Mutating a minibinder against an Alistipes leucine-rich repeat protein

The starting design is a helical minibinder of 91 residues, modelled with its fourth helix lying across loops of the target, a leucine-rich repeat protein from Alistipes. All structures here are computed, and every gain, loss or tie is an estimate rather than a measurement.

Target: MNPFIRKIGFGVLLATLFLPLHSCGLGEDSRDEDNRYVYLRFADPAFEAYCLEHWDLNGDGRISRYEAQRVWDMDCSSLGVKTLAGIEEFTALRKLDCSGNEIVALDVRKCIFMEQLNCSGNALISLDIKGLRFLNRLDCSNNDLTYINLATNAALENLWCGGNRFASLDISHCATDMIRVDTVPNESLSVLYKRAGQRILNLNVDGGTKVEDL

Starting design: MNLLRERFGDDFDDDTLALMADNLDDAGISEDELSDLYDDAKAAGGRSFRAFIRFLARFIRAFLRVRDESGSDRISSSELQDIIDEYRSSR

Predicted complex (target, then binder):
Amino acid sequence: MNPFIRKIGFGVLLATLFLPLHSCGLGEDSRDEDNRYVYLRFADPAFEAYCLEHWDLNGDGRISRYEAQRVWDMDCSSLGVKTLAGIEEFTALRKLDCSGNEIVALDVRKCIFMEQLNCSGNALISLDIKGLRFLNRLDCSNNDLTYINLATNAALENLWCGGNRFASLDISHCATDMIRVDTVPNESLSVLYKRAGQRILNLNVDGGTKVEDL
Amino acid sequence: MNLLRERFGDDFDDDTLALMADNLDDAGISEDELSDLYDDAKAAGGRSFRAFIRFLARFIRAFLRVRDESGSDRISSSELQDIIDEYRSSR
Repeated sequence: MNPFIRKIGFGVLLATLFLPLHSCGLGEDSRDEDNRYVYLRFADPAFEAYCLEHWDLNGDGRISRYEAQRVWDMDCSSLGVKTLAGIEEFTALRKLDCSGNEIVALDVRKCIFMEQLNCSGNALISLDIKGLRFLNRLDCSNNDLTYINLATNAALENLWCGGNRFASLDISHCATDMIRVDTVPNESLSVLYKRAGQRILNLNVDGGTKVEDL
Repeated sequence: MNLLRERFGDDFDDDTLALMADNLDDAGISEDELSDLYDDAKAAGGRSFRAFIRFLARFIRAFLRVRDESGSDRISSSELQDIIDEYRSSR
């Protein structure tokens, strides 16, 4: 259950009472209060419409930063989205499914609590997941990626990255126990680097792929 | 250098990281102990590492939530103890 979805328009209540203006100004440095009046900008109308349908809690046709920061799970799959610009304000996200869209570049570095990311079936040439230290499940399959930096993703246990254009892939910084690493198909993938002592329960690589310890 | 600064130094300023560390220290987990817990969990892998990662995420979320809702830099003793107890029972 996502407790943020159940919160009702606290900012609307604050604005309608007028009394909280003493709490607005002077001695209070609560970021929640400031964030109620900072509004997100979206570049993609399909993504904007999706977010408004789900999280415009006070019905004013805008998404405040306060509202965005209370979203834990997002499924915006198969909506014809071309960009997720605006996603950087959803800093509390744990799960994001943006699969089956038309996204070319995805930068989720601000979503530091991300645990699961499904960005499969897009047109990604760039995926930036630097600093996502809680990410344990990544499906980036069926994109146009030639490179992905996994150096900071020490909790990653499940990786689907088939249907891309990797020449090499380095999972040596990922979890010591990985449940699944599936790189198929990646006909261009000549080498998968792992760490000595790293255990991979379910490893699926193309026949031409060498698996090497670093 | 401590675990929080090493892993989250790009995400939080030094004062915030120090306040996080103070919360854990007051609850009986020193910076050195936190680093040892990480190293041991990472080496063990599997359930142990998942438990530590979940603990760390719950802790940081709680710290940020309390700061954003009330302006306090202190997670209540009861909430922090619940977070730690869940970790100890699950590792």

Along helix 4, binder F49, I53, L56, A57, I60 and L64 cover a nonpolar strip formed by target F113, F134, A154 and A155, while binder R50 makes a salt bridge with target E157. Helix 1 and the following loop meet target I112, R133 and F134. The end of helix 3 and the next loop use their backbone to hydrogen-bond with target T176, D177 and R199. Each variant is built on, and compared with, the best design so far, called the working design.

The first variant is R61->I in helix 4. The arginine hydrogen-bonds to the backbone of target A92 and rests against target R94 and F113. The sequence containing this mutation is predicted to bind far more loosely, and the model cannot place it reliably. Isoleucine has neither the reach nor the hydrogen-bond donors of arginine, which probably matters more than relieving the like-charge pairing with R94.

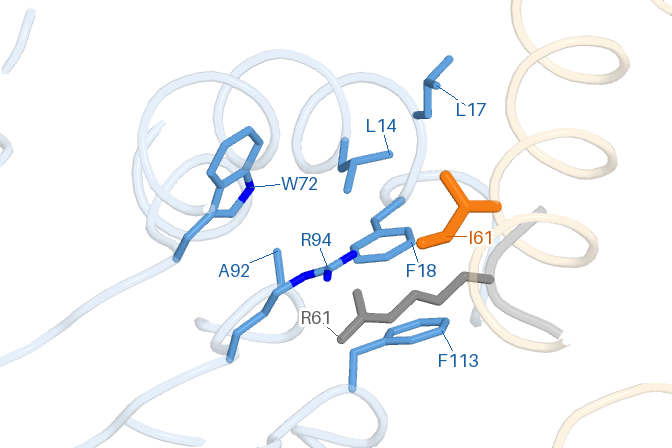
R61->I near target W72, A92, R94 and F113, with the old side chain gray, the new one orange and target residues blue. These views use one predicted model apiece and draw its polar contacts as dashes; the text goes by what most predictions agree on, which may be fewer bonds.

E69->H changes a helix 4 residue with no consistent target contact. In models of the complex, this variant binds about as favorably as the working design and is not kept. The histidine only grazes target S30 and D32. Elsewhere, binder D68 gains contact with target R31, binder R67 approaches that same positive residue, and binder A44 loses its hydrogen bond to target R199. Position 69 seems too peripheral to matter much.

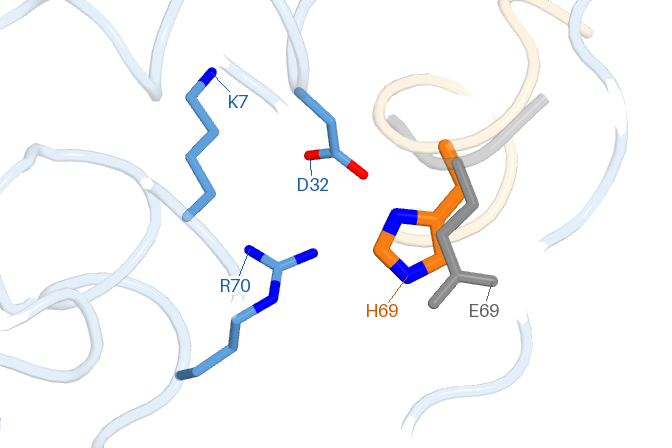
E69->H with target K7, D32 and R70.

A57->E enlarges a helix 4 residue that touches target F134. Once it is introduced, the binder becomes a tighter one by prediction, and this is the new working design. The pose shifts, and the glutamate lies against both target F113 and F134. Its longer side chain may fill space that alanine leaves empty, although the gain comes despite the nearby negative charge of target E115.

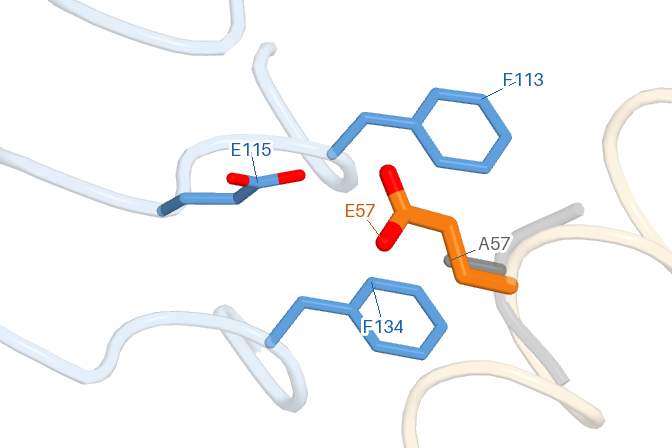
A57->E with target F113, E115 and F134.

D11->A trims a helix 1 aspartate that brushes target R109 and I112. With it applied, binding is presumably reduced, so the aspartate stays. The pose moves, and the alanine keeps only a faint contact with I112. A weak attraction to the positive R109 may have been lost, but such light contacts make that uncertain.

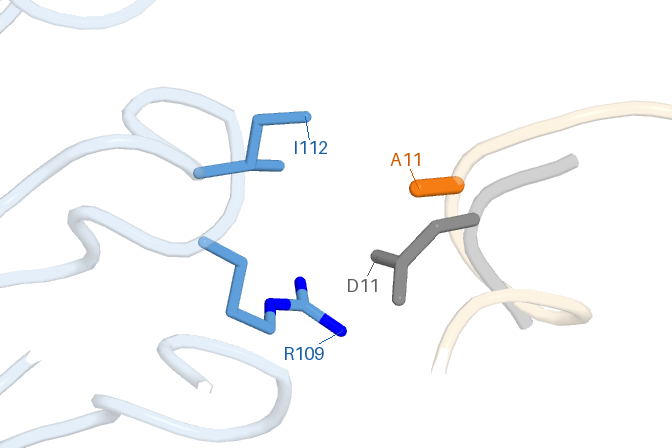
D11->A with target R109 and I112.

E57->Q removes the charge from the glutamate lying on target F113 and F134, beside E115. The predicted result for binding is a large loss relative to the working design. In a shifted pose, the glutamine still touches both rings and adds hydrogen bonds to target E115 and the F113 backbone. That looks better on paper, so the contacts do not explain the loss, and side-chain length cannot be the whole story at position 57.

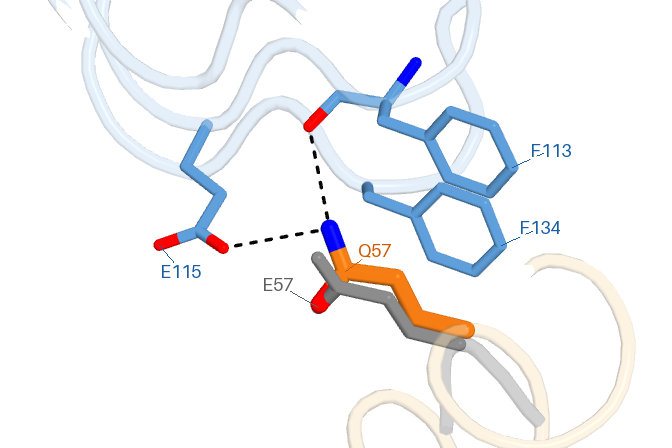
E57->Q with target F113, E115 and F134.

K42->Y alters helix 3, where the lysine hydrogen-bonds to the backbone of target H173, bonds through its own backbone to target T176, and sits near the positive target R195. Where this mutation is made, predicted affinity climbs, and the tyrosine joins E57 in the working design. The pose adjusts and both bonds survive. The tyrosine also nestles against target A154 and R195 and hydrogen-bonds to R195 and the target's C174 backbone. The likely benefit is that a repulsive charge gives way to a ring that adds contact surface and still carries a polar group.

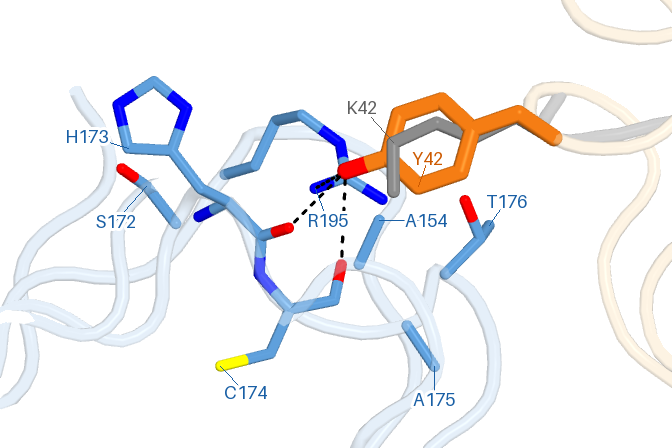
K42->Y with target A154, H173, C174, T176 and R195.

R7->E reverses a charge in helix 1. The arginine lies against the like-charged target R133 and hydrogen-bonds to it through the binder backbone. The sequence containing the glutamate is predicted to bind more loosely and is dropped. It keeps both interactions and gains a salt bridge to R133, in a shifted pose. The contacts offer no clear reason for the loss, but charge matching alone is evidently not enough here.

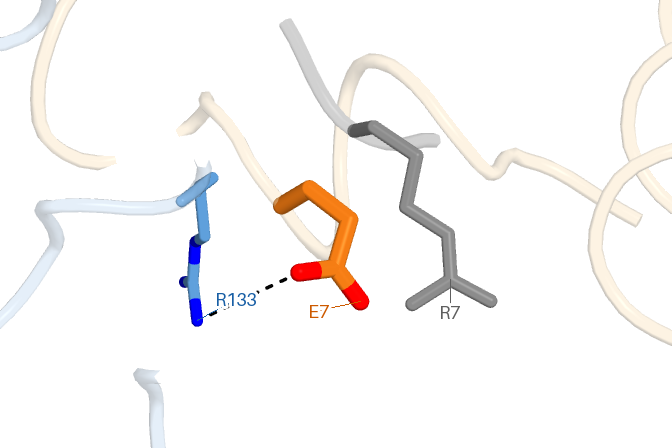
R7->E with target R133.

R7->A instead shortens that same arginine alongside target R133. In the modelled complex, this variant binds far less favorably than the working design, with no dependable placement. Alanine could in principle still make the backbone bond, so the loss suggests that side-chain bulk against R133 matters.

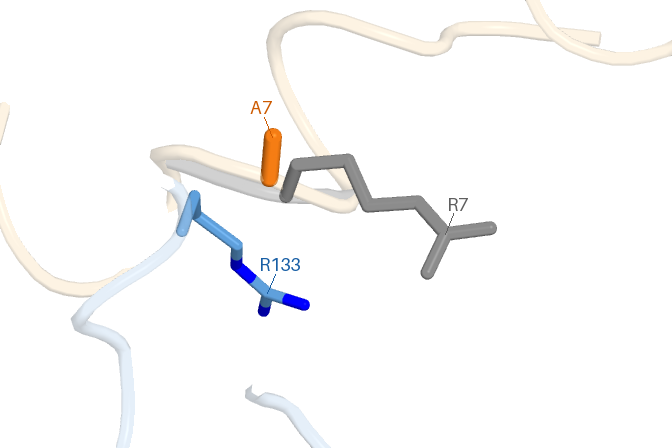
R7->A laid onto the earlier design's pose, with target R133.

E69->D shortens the helix 4 glutamate, which still lacks a stable target contact. Once it is introduced, the binder is predicted to be neither appreciably tighter nor weaker, and E69 stays. The aspartate finds no lasting partner either, though the pose moves and binder R61 loses its bond to target A92. Position 69 again looks tolerant, and that bond alone may not account for the value of R61.

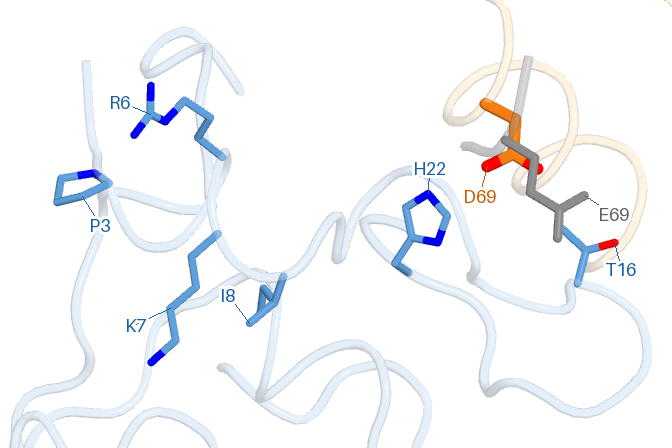
E69->D with target P3, R6, K7, I8, T16 and H22.

R61->E and L64->R come together in helix 4. Both original residues touch target F113, and the arginine also bonds to the target's A92 backbone. With the pair applied, binding is presumably much reduced, and no trustworthy pose emerges. Glutamate cannot donate that hydrogen bond, and a charge at 64 may suit the aromatic surface poorly. The effects cannot be separated, though the result agrees with the earlier loss on replacing R61.

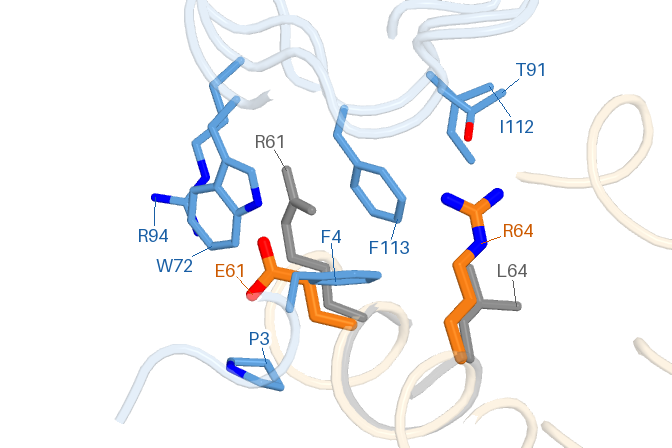
R61->E and L64->R laid onto the earlier design's pose, with target W72, R94, I112 and F113.

G45->L adds a side chain in the loop between helices 3 and 4, where the glycine just skims target T176 and D177. For binding, the computed result is a large loss against the working design, and the binder's position becomes uncertain. Leucine may crowd the target or distort a turn that needs glycine's flexibility, disturbing the backbone hydrogen bonds made by binder A44 and G46 on either side.

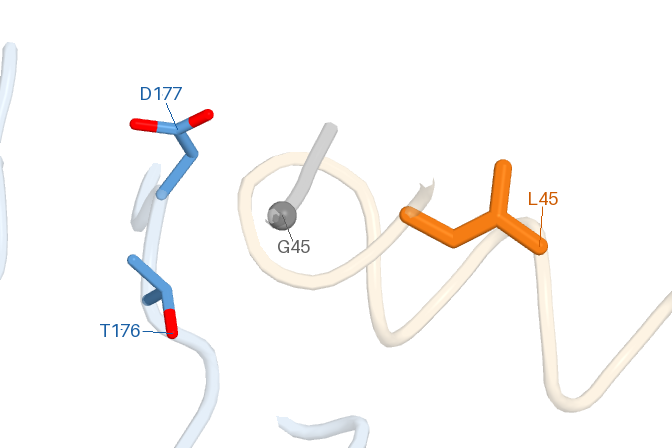
G45->L laid onto the earlier design's pose, with target T176 and D177.

F49->L replaces the helix 4 ring that sits on target A154 and A155. Where this swap is made, predicted affinity falls steeply, and the model finds no convincing arrangement. Leucine is still hydrophobic, but a broad ring probably covers the surface left by those small alanines much better.

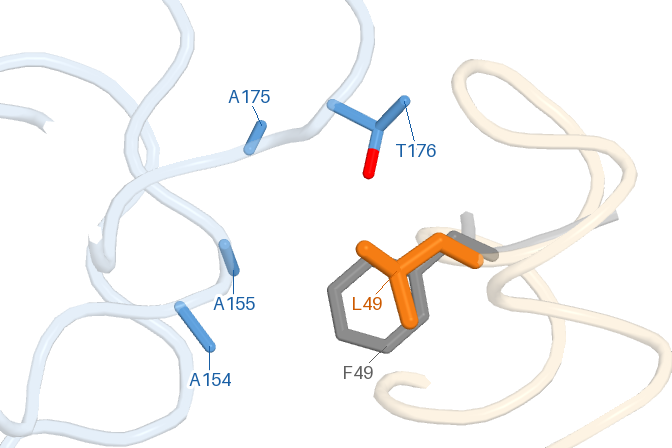
F49->L laid onto the earlier design's pose, with target A154, A155, A175 and T176.

R7->L and D68->A are made together. The helix 1 arginine lies against target R133, while the helix 4 aspartate has no regular target contact in the working design. The sequence containing both is predicted to bind more tightly, and both are carried forward. Leucine keeps the side-chain contact and backbone bond with R133, without the repulsion. The backbone of A68 hydrogen-bonds to target R31 and the target's D32 backbone, although binder E69 now sits near the like-charged D32. Uncharged bulk at 7 would fit the earlier results there, and removing the charge at 68 may let the helix approach D32, but neither mutation can be credited alone.

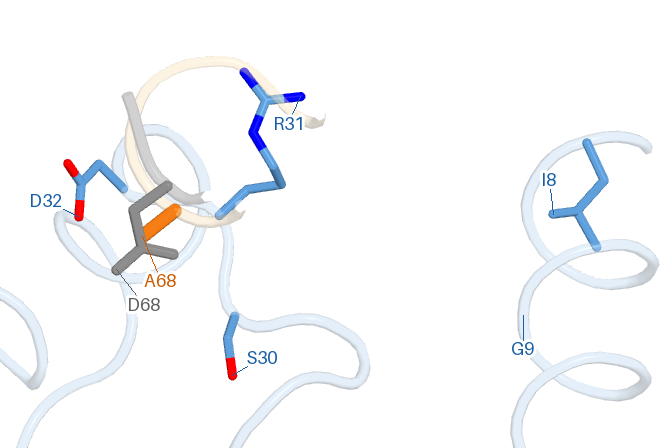
D68->A with target S30, R31 and D32.

E57->K reverses the charge on the residue touching target F113 and F134 next to E115. In models of the complex, this variant binds less favorably than the working design, so the glutamate is retained. The lysine keeps both ring contacts and forms a salt bridge with E115, and binder E69 gains a backbone bond to target R31. However, the pose shifts, binder D11 loses its contact with target I112, and binder R61 loses its bond to target A92. Both glutamine and lysine engage E115 and both do worse, so that pairing may pull the binder out of its best position.

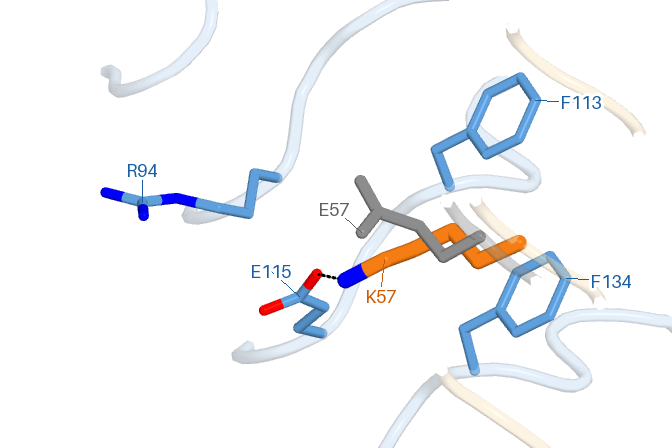
E57->K with target R94, F113, E115 and F134.

F12->V shrinks the loop residue after helix 1, which rests on target L26 and I112. Once it is introduced, the binder is predicted to be much weaker, and it cannot be placed with any assurance. Valine is probably too short to span those hydrophobic residues.

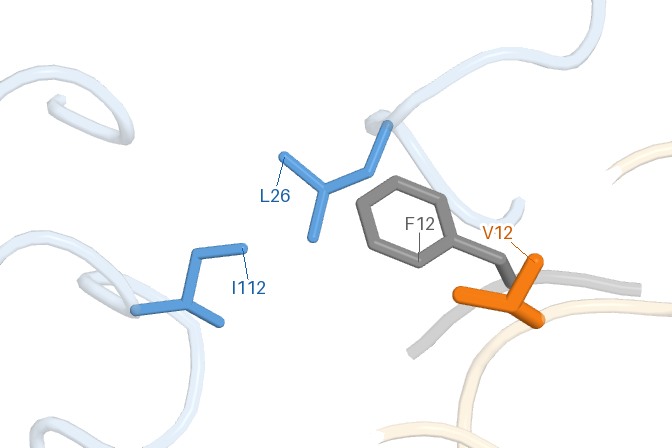
F12->V laid onto the earlier design's pose, with target L26 and I112.

The best design overall carries R7->L, K42->Y, A57->E and D68->A. It is predicted to bind far better than the starting design, with a confidently modelled interface.

Final design: MNLLRELFGDDFDDDTLALMADNLDDAGISEDELSDLYDDAYAAGGRSFRAFIRFLERFIRAFLRVRAESGSDRISSSELQDIIDEYRSSR

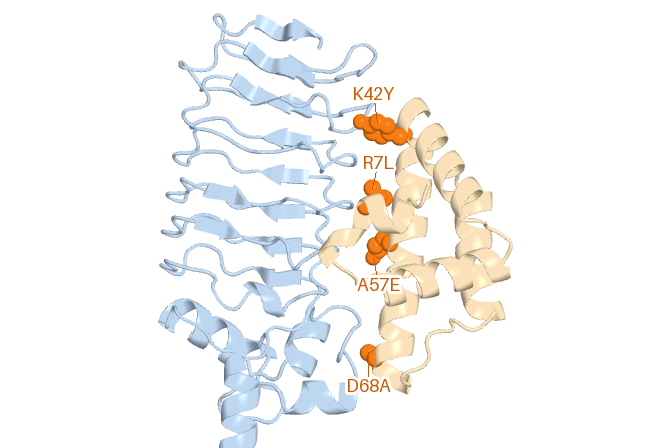
The whole final complex, with the target pale blue, the binder pale orange and the side chains that differ from the start as orange spheres.

For this target, the predictions favor broad nonpolar coverage. Binder F8, I53, L56, I60 and L64 cover target F113 and F134, though none was changed alone. Large aromatic residues are preferred at binder 12, against target L26 and I112, and at binder 49, against target A154 and A155. Tyrosine suits position 42 beside target R195, and arginine suits 61 near target A92 and F113. Glutamate is the best residue tried at 57, and aspartate beats alanine at 11. Leucine at 7 and alanine at 68 are favored as a pair, while 69 tolerates the changes tried.

The predictions argue against shrinking the side chains at 7, 12 or 49, replacing R61, or adding bulk at G45. They also warn against choosing a residue just to complement target R133 or E115, since those variants form the expected bonds and still come out worse.